The target is a bacterial DUF192 domain-containing protein.

Target sequence: MNEALKSARLYNKDGECLLSKVEIADTFRARFRGLLGRTRIEKDYGLLLVPCESIHMFFMKFAIDVFFLKERNGSYEIASTARNVKPWRMALAPRGTDAVLETAPGAMSAARSGDIITIS

Starting minibinder: KEYTMAEVAKVFEKIASEMGIDADNDEEIDAKDKYELAKKLAEYFEKNGKNKEAKELAEILLETAEDIKNEQ

This is the structural model for those sequences.
């Protein structure tokens, strides 16, 4: 039996829910599996990879947006983004990254580096 | 004891390089190359795996290879 992931929601600084389902991959196997086996993810879905690895591999079948997060007093700051990352690529996580969020392309189109989000 | 993602990435880069896949290329990796990469990576963990975790990684990669094959 494969593990069931914990889930949460993602809110902006104003309390608006931007992603209604964020699954948390907090084991090595869950982080490695990532989005493997899925044909798509919904616009309101995110996968949070925690703790951050130094390198991330994106083996899923579709493009994603990737957000590198730095922990800030119980919330996260978006430190940098990589949008429309194609399948089967690798990325080095920027120094100091605490977690990584993966979404459908355009799901958080208004999000910018420096923005604060809460996942709860 | 456990693999790190950095160790997995090194193996991926080595296998990709042996296959002539250029990480700087803007072109998407085709299905044949993805299939071969997944199989070779699974082979690595099968040969070098010392525990249940390595076997699980290999199984995930073989599932991926089969999924790629069935889409062609």
């Amino acid at each position: 039996m494969n593990e069931a992931l914990k889930s949460a929601r993602l809110y902006n600084k104003d309390g608006e829910c931007l992603l209604s389902k964020v699954e948390i991959a907090d084991t090595f196997r869950a982080r490695f599996r990532g989005l493997l086996g899925r044909t798509r993810i919904e616009k309101d879905y995110g996968l949070l990879l925690v703790p951050c690895e130094s390198i991330h591999m994106f083996f899923m079948k579709f493009a994603i947006d990737v957000f590198f997060l730095k922990e800030r007093n119980g919330s996260y700051e978006i430190a940098s983004t990589a949008r429309n990352v194609k399948p089967w690529r690798m990325a080095l996580a920027p120094r100091g990254t605490d977690a990584v969020l993966e979404t459908a392309p355009g799901a958080m189109s208004a999000a910018r580096s420096g923005d604060i989000i809460t996942i709860s | 004891k456990e693999y790190t993602m950095a160790e997995v990435a090194k193996v991926f880069e080595k296998i990709a390089s042996e296959m002539g896949i250029d990480a700087d290329n803007d072109e998407e990796i085709d299905a044949k190359d993805k299939y071969e990469l997944a199989k070779k990576l699974a082979e690595y963990f099968e040969k070098n795996g010392k525990n249940k975790e390595a076997k699980e990684l290999a199984e995930i990669l073989l599932e991926t290879a089969e999924d790629i094959k069935n889409e062609q």

All structures and binding outcomes described here are inferred by computation, not measured.

The first candidate makes the swaps A9->T/E13->I/E53->N/E63->L in the starting design, which serves as the parent until another surpasses it. In helix 1, binder A9 rests on target I55 and E13 on target M90. In helix 3, binder E53 lies against target F28, and E63 forms a salt bridge with target R33. The takeaway is that predicted binding holds steady, so the parent stays. T9 meets target F58 and M90, while I13 and N53 keep the old partners. The bridge to R33 goes, but one appears between binder D26 and target R89, so gains and losses may cancel.

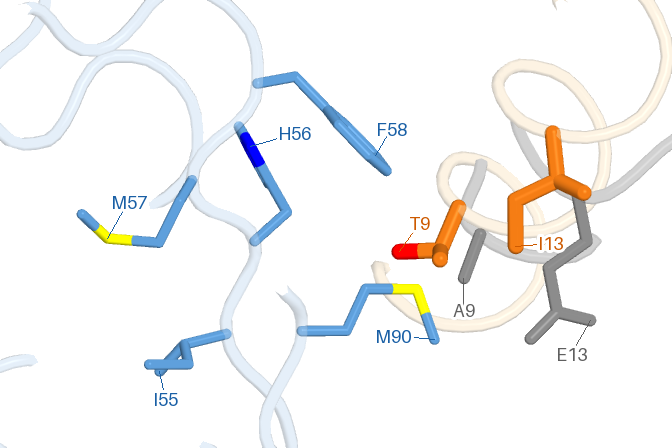
A9->T/E13->I beside target I55, F58 and M90, with old side chains gray, new ones orange and target residues blue. In every panel, a dashed line is a polar contact in that particular model; the text goes by what most predictions agree on, which may be fewer bonds.

Next comes T4->I/D26->L/L37->V/I60->Q. Binder loop residues T4 and D26 graze target F28 and R89, respectively. L37 in helix 2 sits on target W88, and I60 in helix 3 spans target R29, F32 and R33. The model says these swaps weaken the interface, and they are dropped. The candidate cannot be placed reliably on the target. Shrinking one hydrophobic contact and making another polar could be responsible, though neither is tested alone.

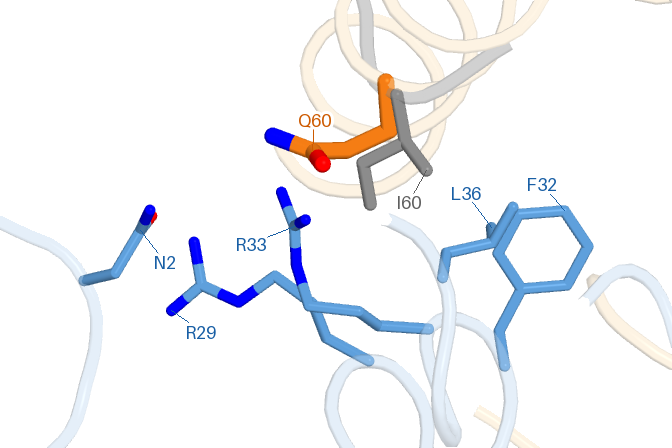
I60->Q, overlaid on the parent's complex, near target R29, F32, R33 and L36.

The single swap E71->H replaces a glutamate at the end of helix 3 that pairs with target K61. Its predicted effect on binding is unfavorable, and E71 stays. No dependable bound arrangement emerges. Histidine has no negative charge to offer lysine, which suggests that this salt bridge helps position the binder.

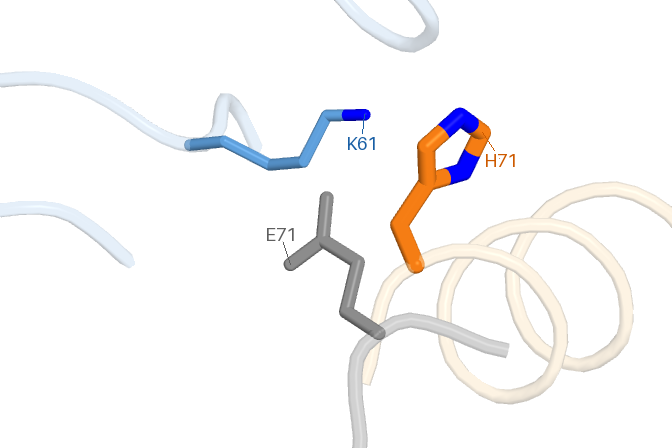
E71->H beside target K61.

In M5->Y/A38->I/E53->L, the helix 1 methionine being replaced nestles among target F28, R31, F32 and E53. Binder A38 brushes target W88, and the binder's own E53 lies on target F28. What follows for predicted binding is impairment, and the parent is retained. The complex is too uncertain to show new contacts. A rigid tyrosine ring may fit poorly where flexible methionine can bend, but the other swaps could also be the cause.

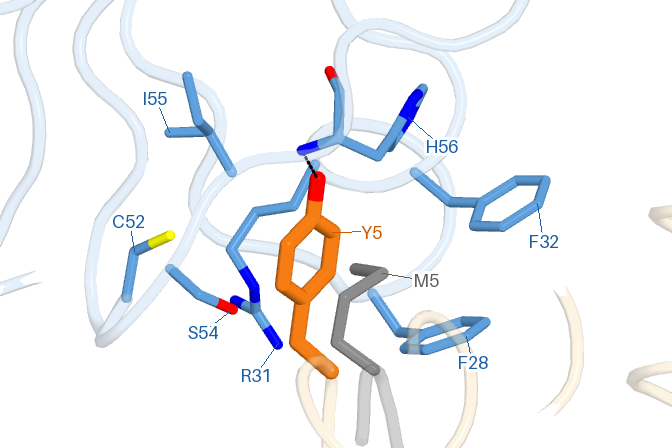
M5->Y among target F28, R31, F32 and C52.

D26->P/I68->V alters two marginal contacts, those of binder loop residue D26 with target R89 and of I68 in helix 3 with target W88. Here computed binding stays about level, and neither swap is kept. P26 settles against W88, V68 has no lasting partner, and binder A9 gains target M90. Proline's ring suits an aromatic surface, but the pair brings no net benefit.

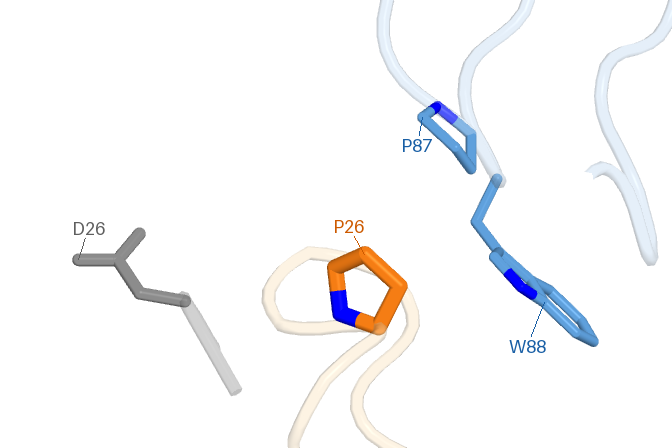
D26->P near target P87 and W88, with the parent overlaid on the candidate's complex.

A6->K/E53->D lengthens a helix 1 residue that skims target S54 and I55, and shortens the binder glutamate lying on target F28. The model says the interface remains about as strong, so the parent stands. K6 makes a backbone hydrogen bond with S54, D53 still reaches F28, and binder V8 joins it there. These additions bring no clear advantage.

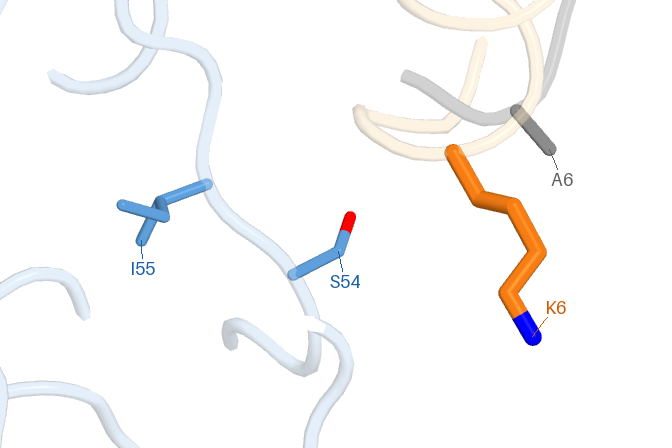
A6->K beside target S54 and I55.

The next candidate is Y3->R/V8->T/D26->N/E63->H. Binder Y3, just before helix 1, leans on target F28, and V8 on target F32 and M57. D26 lightly touches target R89, while E63 pairs with target R33. Against this target, the set is predicted to be unfavorable and is discarded. The model finds no convincing placement. Added polarity beside the two phenylalanines is a plausible cause. Losing the acid at position 63 seems a weaker explanation, since the candidate containing E63->L held level.

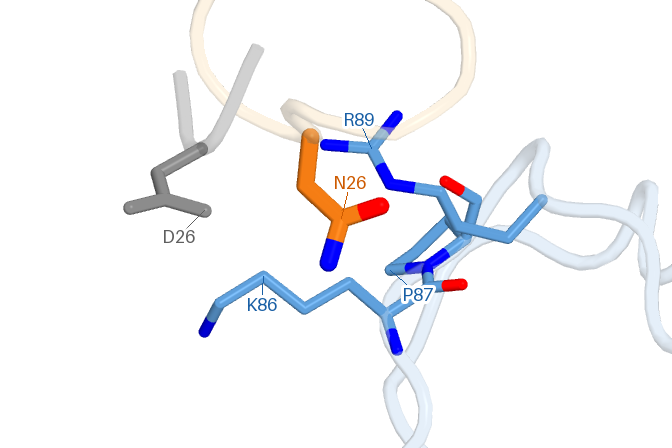
D26->N, overlaid on the parent's complex, near target K86, P87 and R89.

The binder is then changed by Y3->F/A6->E/T64->I/D67->E. Y3 contacts target F28, and A6 skims target S54 and I55. In helix 3, T64 meets target L36 and W88, and D67 pairs with target K61. What follows is no net effect on predicted binding, and the parent continues. F3 has no stable contact, E6 grazes target M90 and L92, I64 retains L36, and E67 pairs with target R33. The changed partners suggest a shifted fit of similar quality.

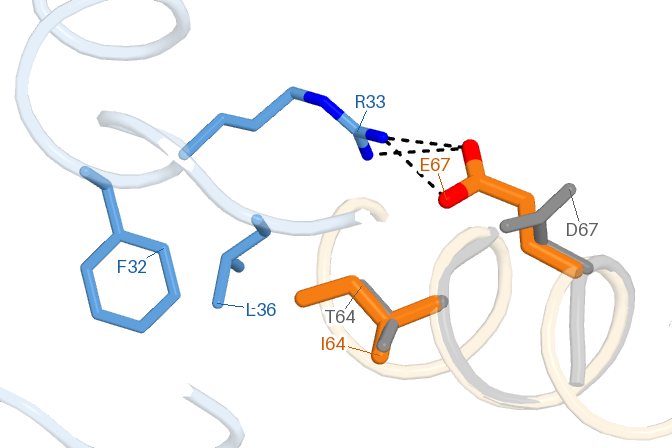
T64->I/D67->E near target F32, R33 and L36, with the parent overlaid on the candidate's complex.

E13->V/A23->Y/D26->P involves helix 1 and the following loop. Binder E13 rests on target M90, A23 has no regular partner, and D26 just reaches target R89. The takeaway is that predicted binding improves, and this candidate becomes the parent. Y23 forms a backbone hydrogen bond with R89, P26 lies on target W88, and V13 only brushes target F58 and M90. Elsewhere, binder E2 bridges to target R31, A6 makes a backbone hydrogen bond with target S54, and A9 meets M90. A better seated loop may explain the gain, although no swap is isolated and D26->P brought no advance alongside I68->V.

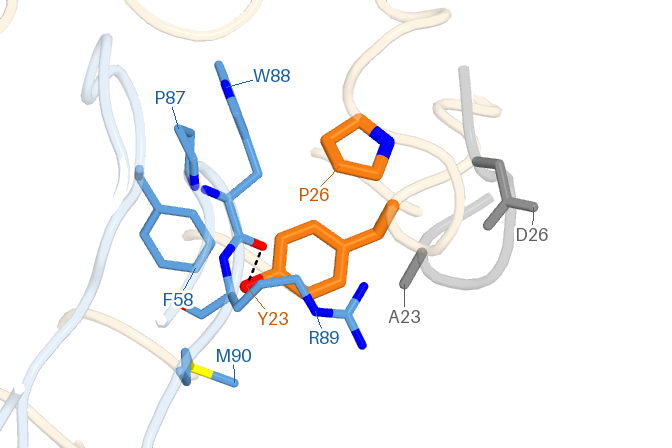
A23->Y/D26->P near target F58, W88, R89 and M90, with the earlier binder overlaid on the candidate's complex.

F12->H/E63->S replaces a helix 1 phenylalanine lodged among target F32, F58 and F59, and a glutamate that now bridges to target R29 and R33. The model says the interface weakens, and both swaps are rejected. No trustworthy bound structure results. The smaller, more polar histidine probably suits the aromatic cluster less well, and serine cannot form salt bridges, so either may contribute.

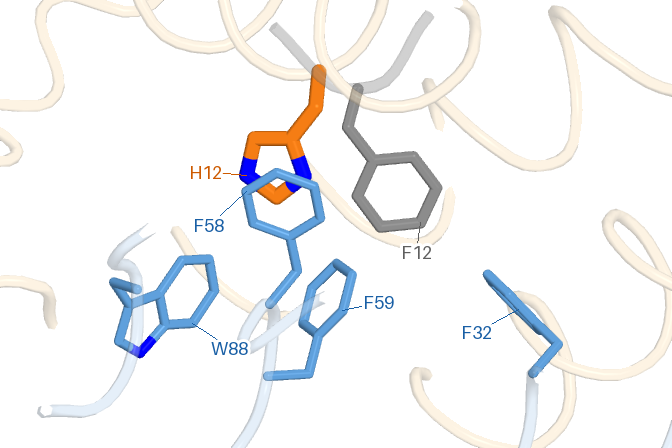
F12->H among target F32, F58, F59 and W88.

L57->A trims a helix 3 leucine that presses on target F28 and F32. For binding to the target, the prediction is strongly favorable, making this the new parent. A57 still touches both rings. Binder M5 gains contact with target R31 and C52 and a backbone hydrogen bond with target E53, while binder A6, A9 and I60 let go of target S54, M90 and R29, respectively. Since the swap stands alone, the credit belongs to it. Leucine probably acts as a wedge here, and alanine lets the helices settle more comfortably around the rings.

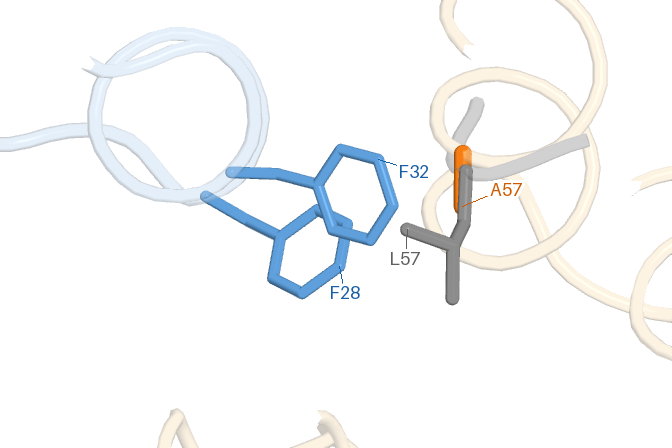
L57->A against target F28 and F32.

The binder is next changed by L37->F/D67->E. L37 now lies against target F58, F59 and W88, whereas D67 has no persistent contact. What follows for computed binding is enhancement, and both swaps are carried forward. F37 keeps the same aromatic neighbors, and E67 only grazes target G37 and K61. A broader ring filling this aromatic patch is the likelier reason, though the two effects are not separated.

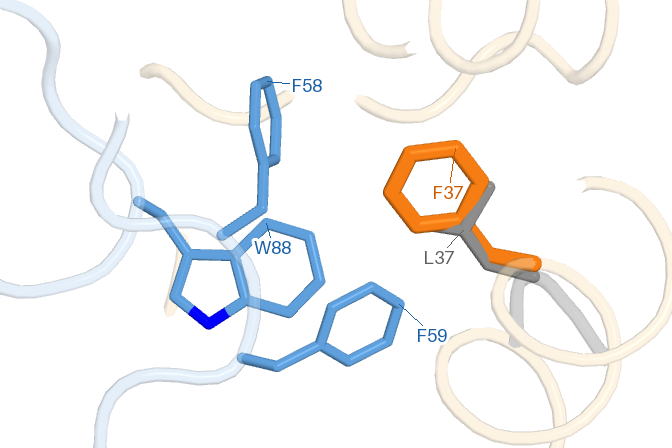
L37->F among target F58, F59 and W88.

T4->N/A6->H/F12->R acts on helix 1 and its approach. Binder T4 hydrogen bonds to target E53, which A6 also holds through packing and a backbone hydrogen bond. F12 sits among target F32, H56, F58 and F59. The upshot is that predicted binding deteriorates sharply, and the parent stays. N4 scarcely reaches target E53, H6 touches it without the hydrogen bond, and binder M5 loses its bond to it too. R12 hydrogen bonds to H56 but gives up F59. A charge among aromatic rings and the loss of bonds at the helix's start are both likely costs.

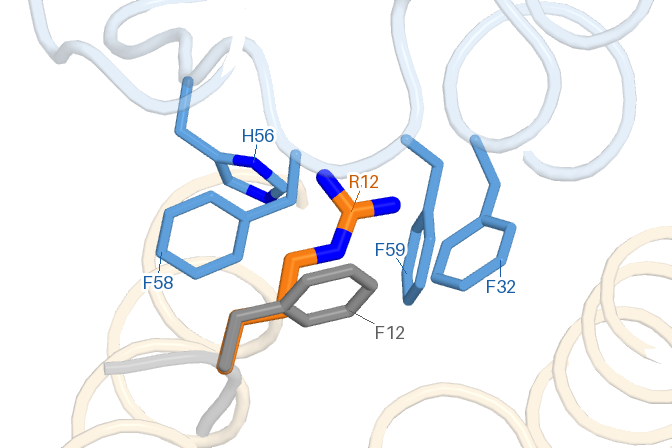
F12->R among target F32, H56, F58 and F59.

In A6->S/V13->I/E67->Y, the outgoing A6 holds target E53, V13 now sits on target F58 and M90, and E67 skims target G37 and K61. The model says the swaps weaken the interface, so none is kept. S6 adds a hydrogen bond to target E53, I13 keeps M90 but loses F58, and Y67 remains peripheral. Isoleucine may fit this spot less neatly than valine, but the contacts do not clearly explain the decline.

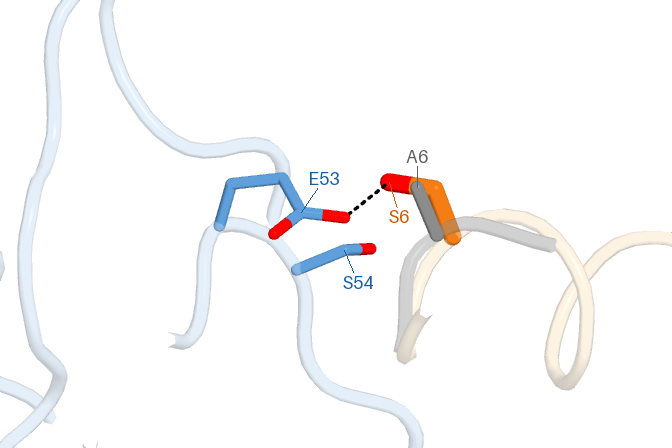
A6->S beside target E53 and S54.

Another candidate carries A6->K/V11->I/K50->D/T64->V. Binder A6 engages target E53 and T64 now rests on target F59, while V11 in helix 1 and K50 in a loop make no sustained contact. The predicted effect is favorable, and all four swaps pass into the parent. K6 keeps the backbone hydrogen bond and also lies along target S54, V64 stays on F59, and binder P26 gains target R89. I11 and D50 remain off the interface. Valine replaces threonine's hydroxyl with a methyl, which should suit a phenyl ring, but the credit cannot be assigned. A6->K gave no gain in its earlier setting.

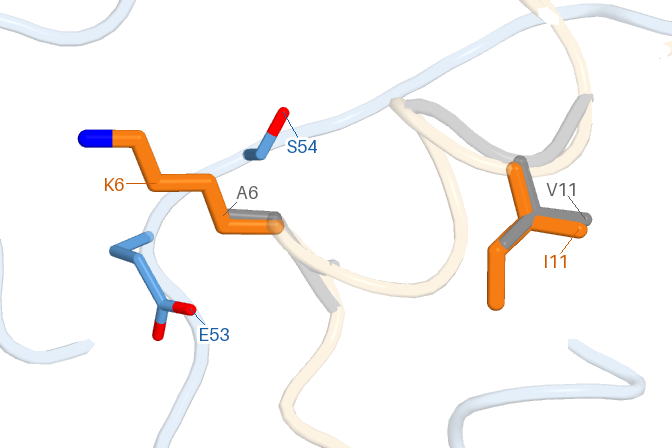
A6->K/V11->I, with target E53 and S54.

K39->I/E46->L makes two charged helix 2 residues hydrophobic, neither of them in steady contact with the target. What follows for predicted binding is no net change, and the parent is kept. The new side chains find no target partner either, and binder K6 loses its contact with target S54. Hydrophobic surface away from the interface appears to offer little.

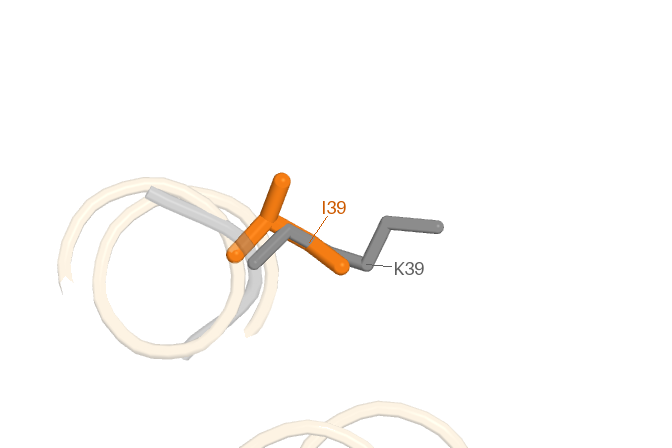
K39->I, with no target residue near enough to be drawn.

The best design overall carries A6->K/V11->I/E13->V/A23->Y/D26->P/L37->F/K50->D/L57->A/T64->V/D67->E. It is predicted to bind far better than the starting design, and its interface is modelled with confidence.

Final sequence: KEYTMKEVAKIFVKIASEMGIDYDNPEEIDAKDKYEFAKKLAEYFEKNGDNKEAKEAAEILLEVAEEIKNEQ

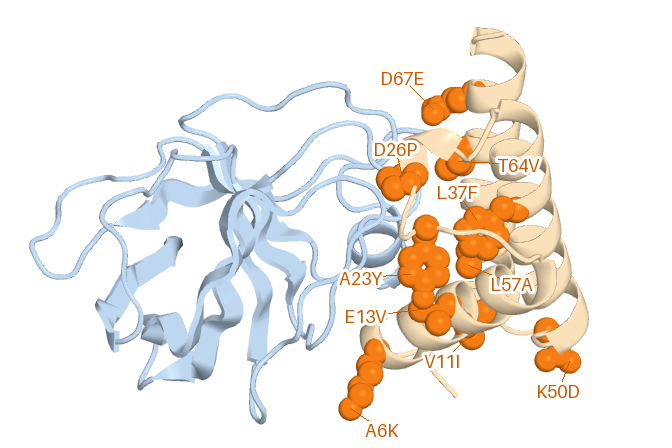
The whole final complex, with the target pale blue, the binder pale orange and side chains that differ from the start as orange spheres.

The predictions favor a binder that covers this target's aromatic residues with nonpolar side chains of well-matched size. Around target F28 and F32, that means flexible M5, aromatic Y3, aliphatic V8, I60 and L61, and above all a small residue at position 57, where alanine is the only gain traced to a single swap. Around target F58, F59 and W88, they favor phenylalanine at binder positions 12 and 37, compact valines at 13 and 64, and a loop whose Y23 and P26 lie on target W88 and R89. These preferences rest on grouped swaps and modelled contacts, so they are less certain.

Polar contacts border these patches. In the favored design, binder T4 and K6 hydrogen bond to target E53, the latter by a backbone bond. Along helix 3, acids face the target's basic residues: E56 and E59 pair with target R29, E63 with R33, and E71 with K61, the last supported by a swap made alone. The predictions argue against leucine's bulk at position 57 and against losing the acid at 71. More tentatively, they disfavor a rigid ring at position 5 and polar or charged replacements at 3, 8, 12 and 60.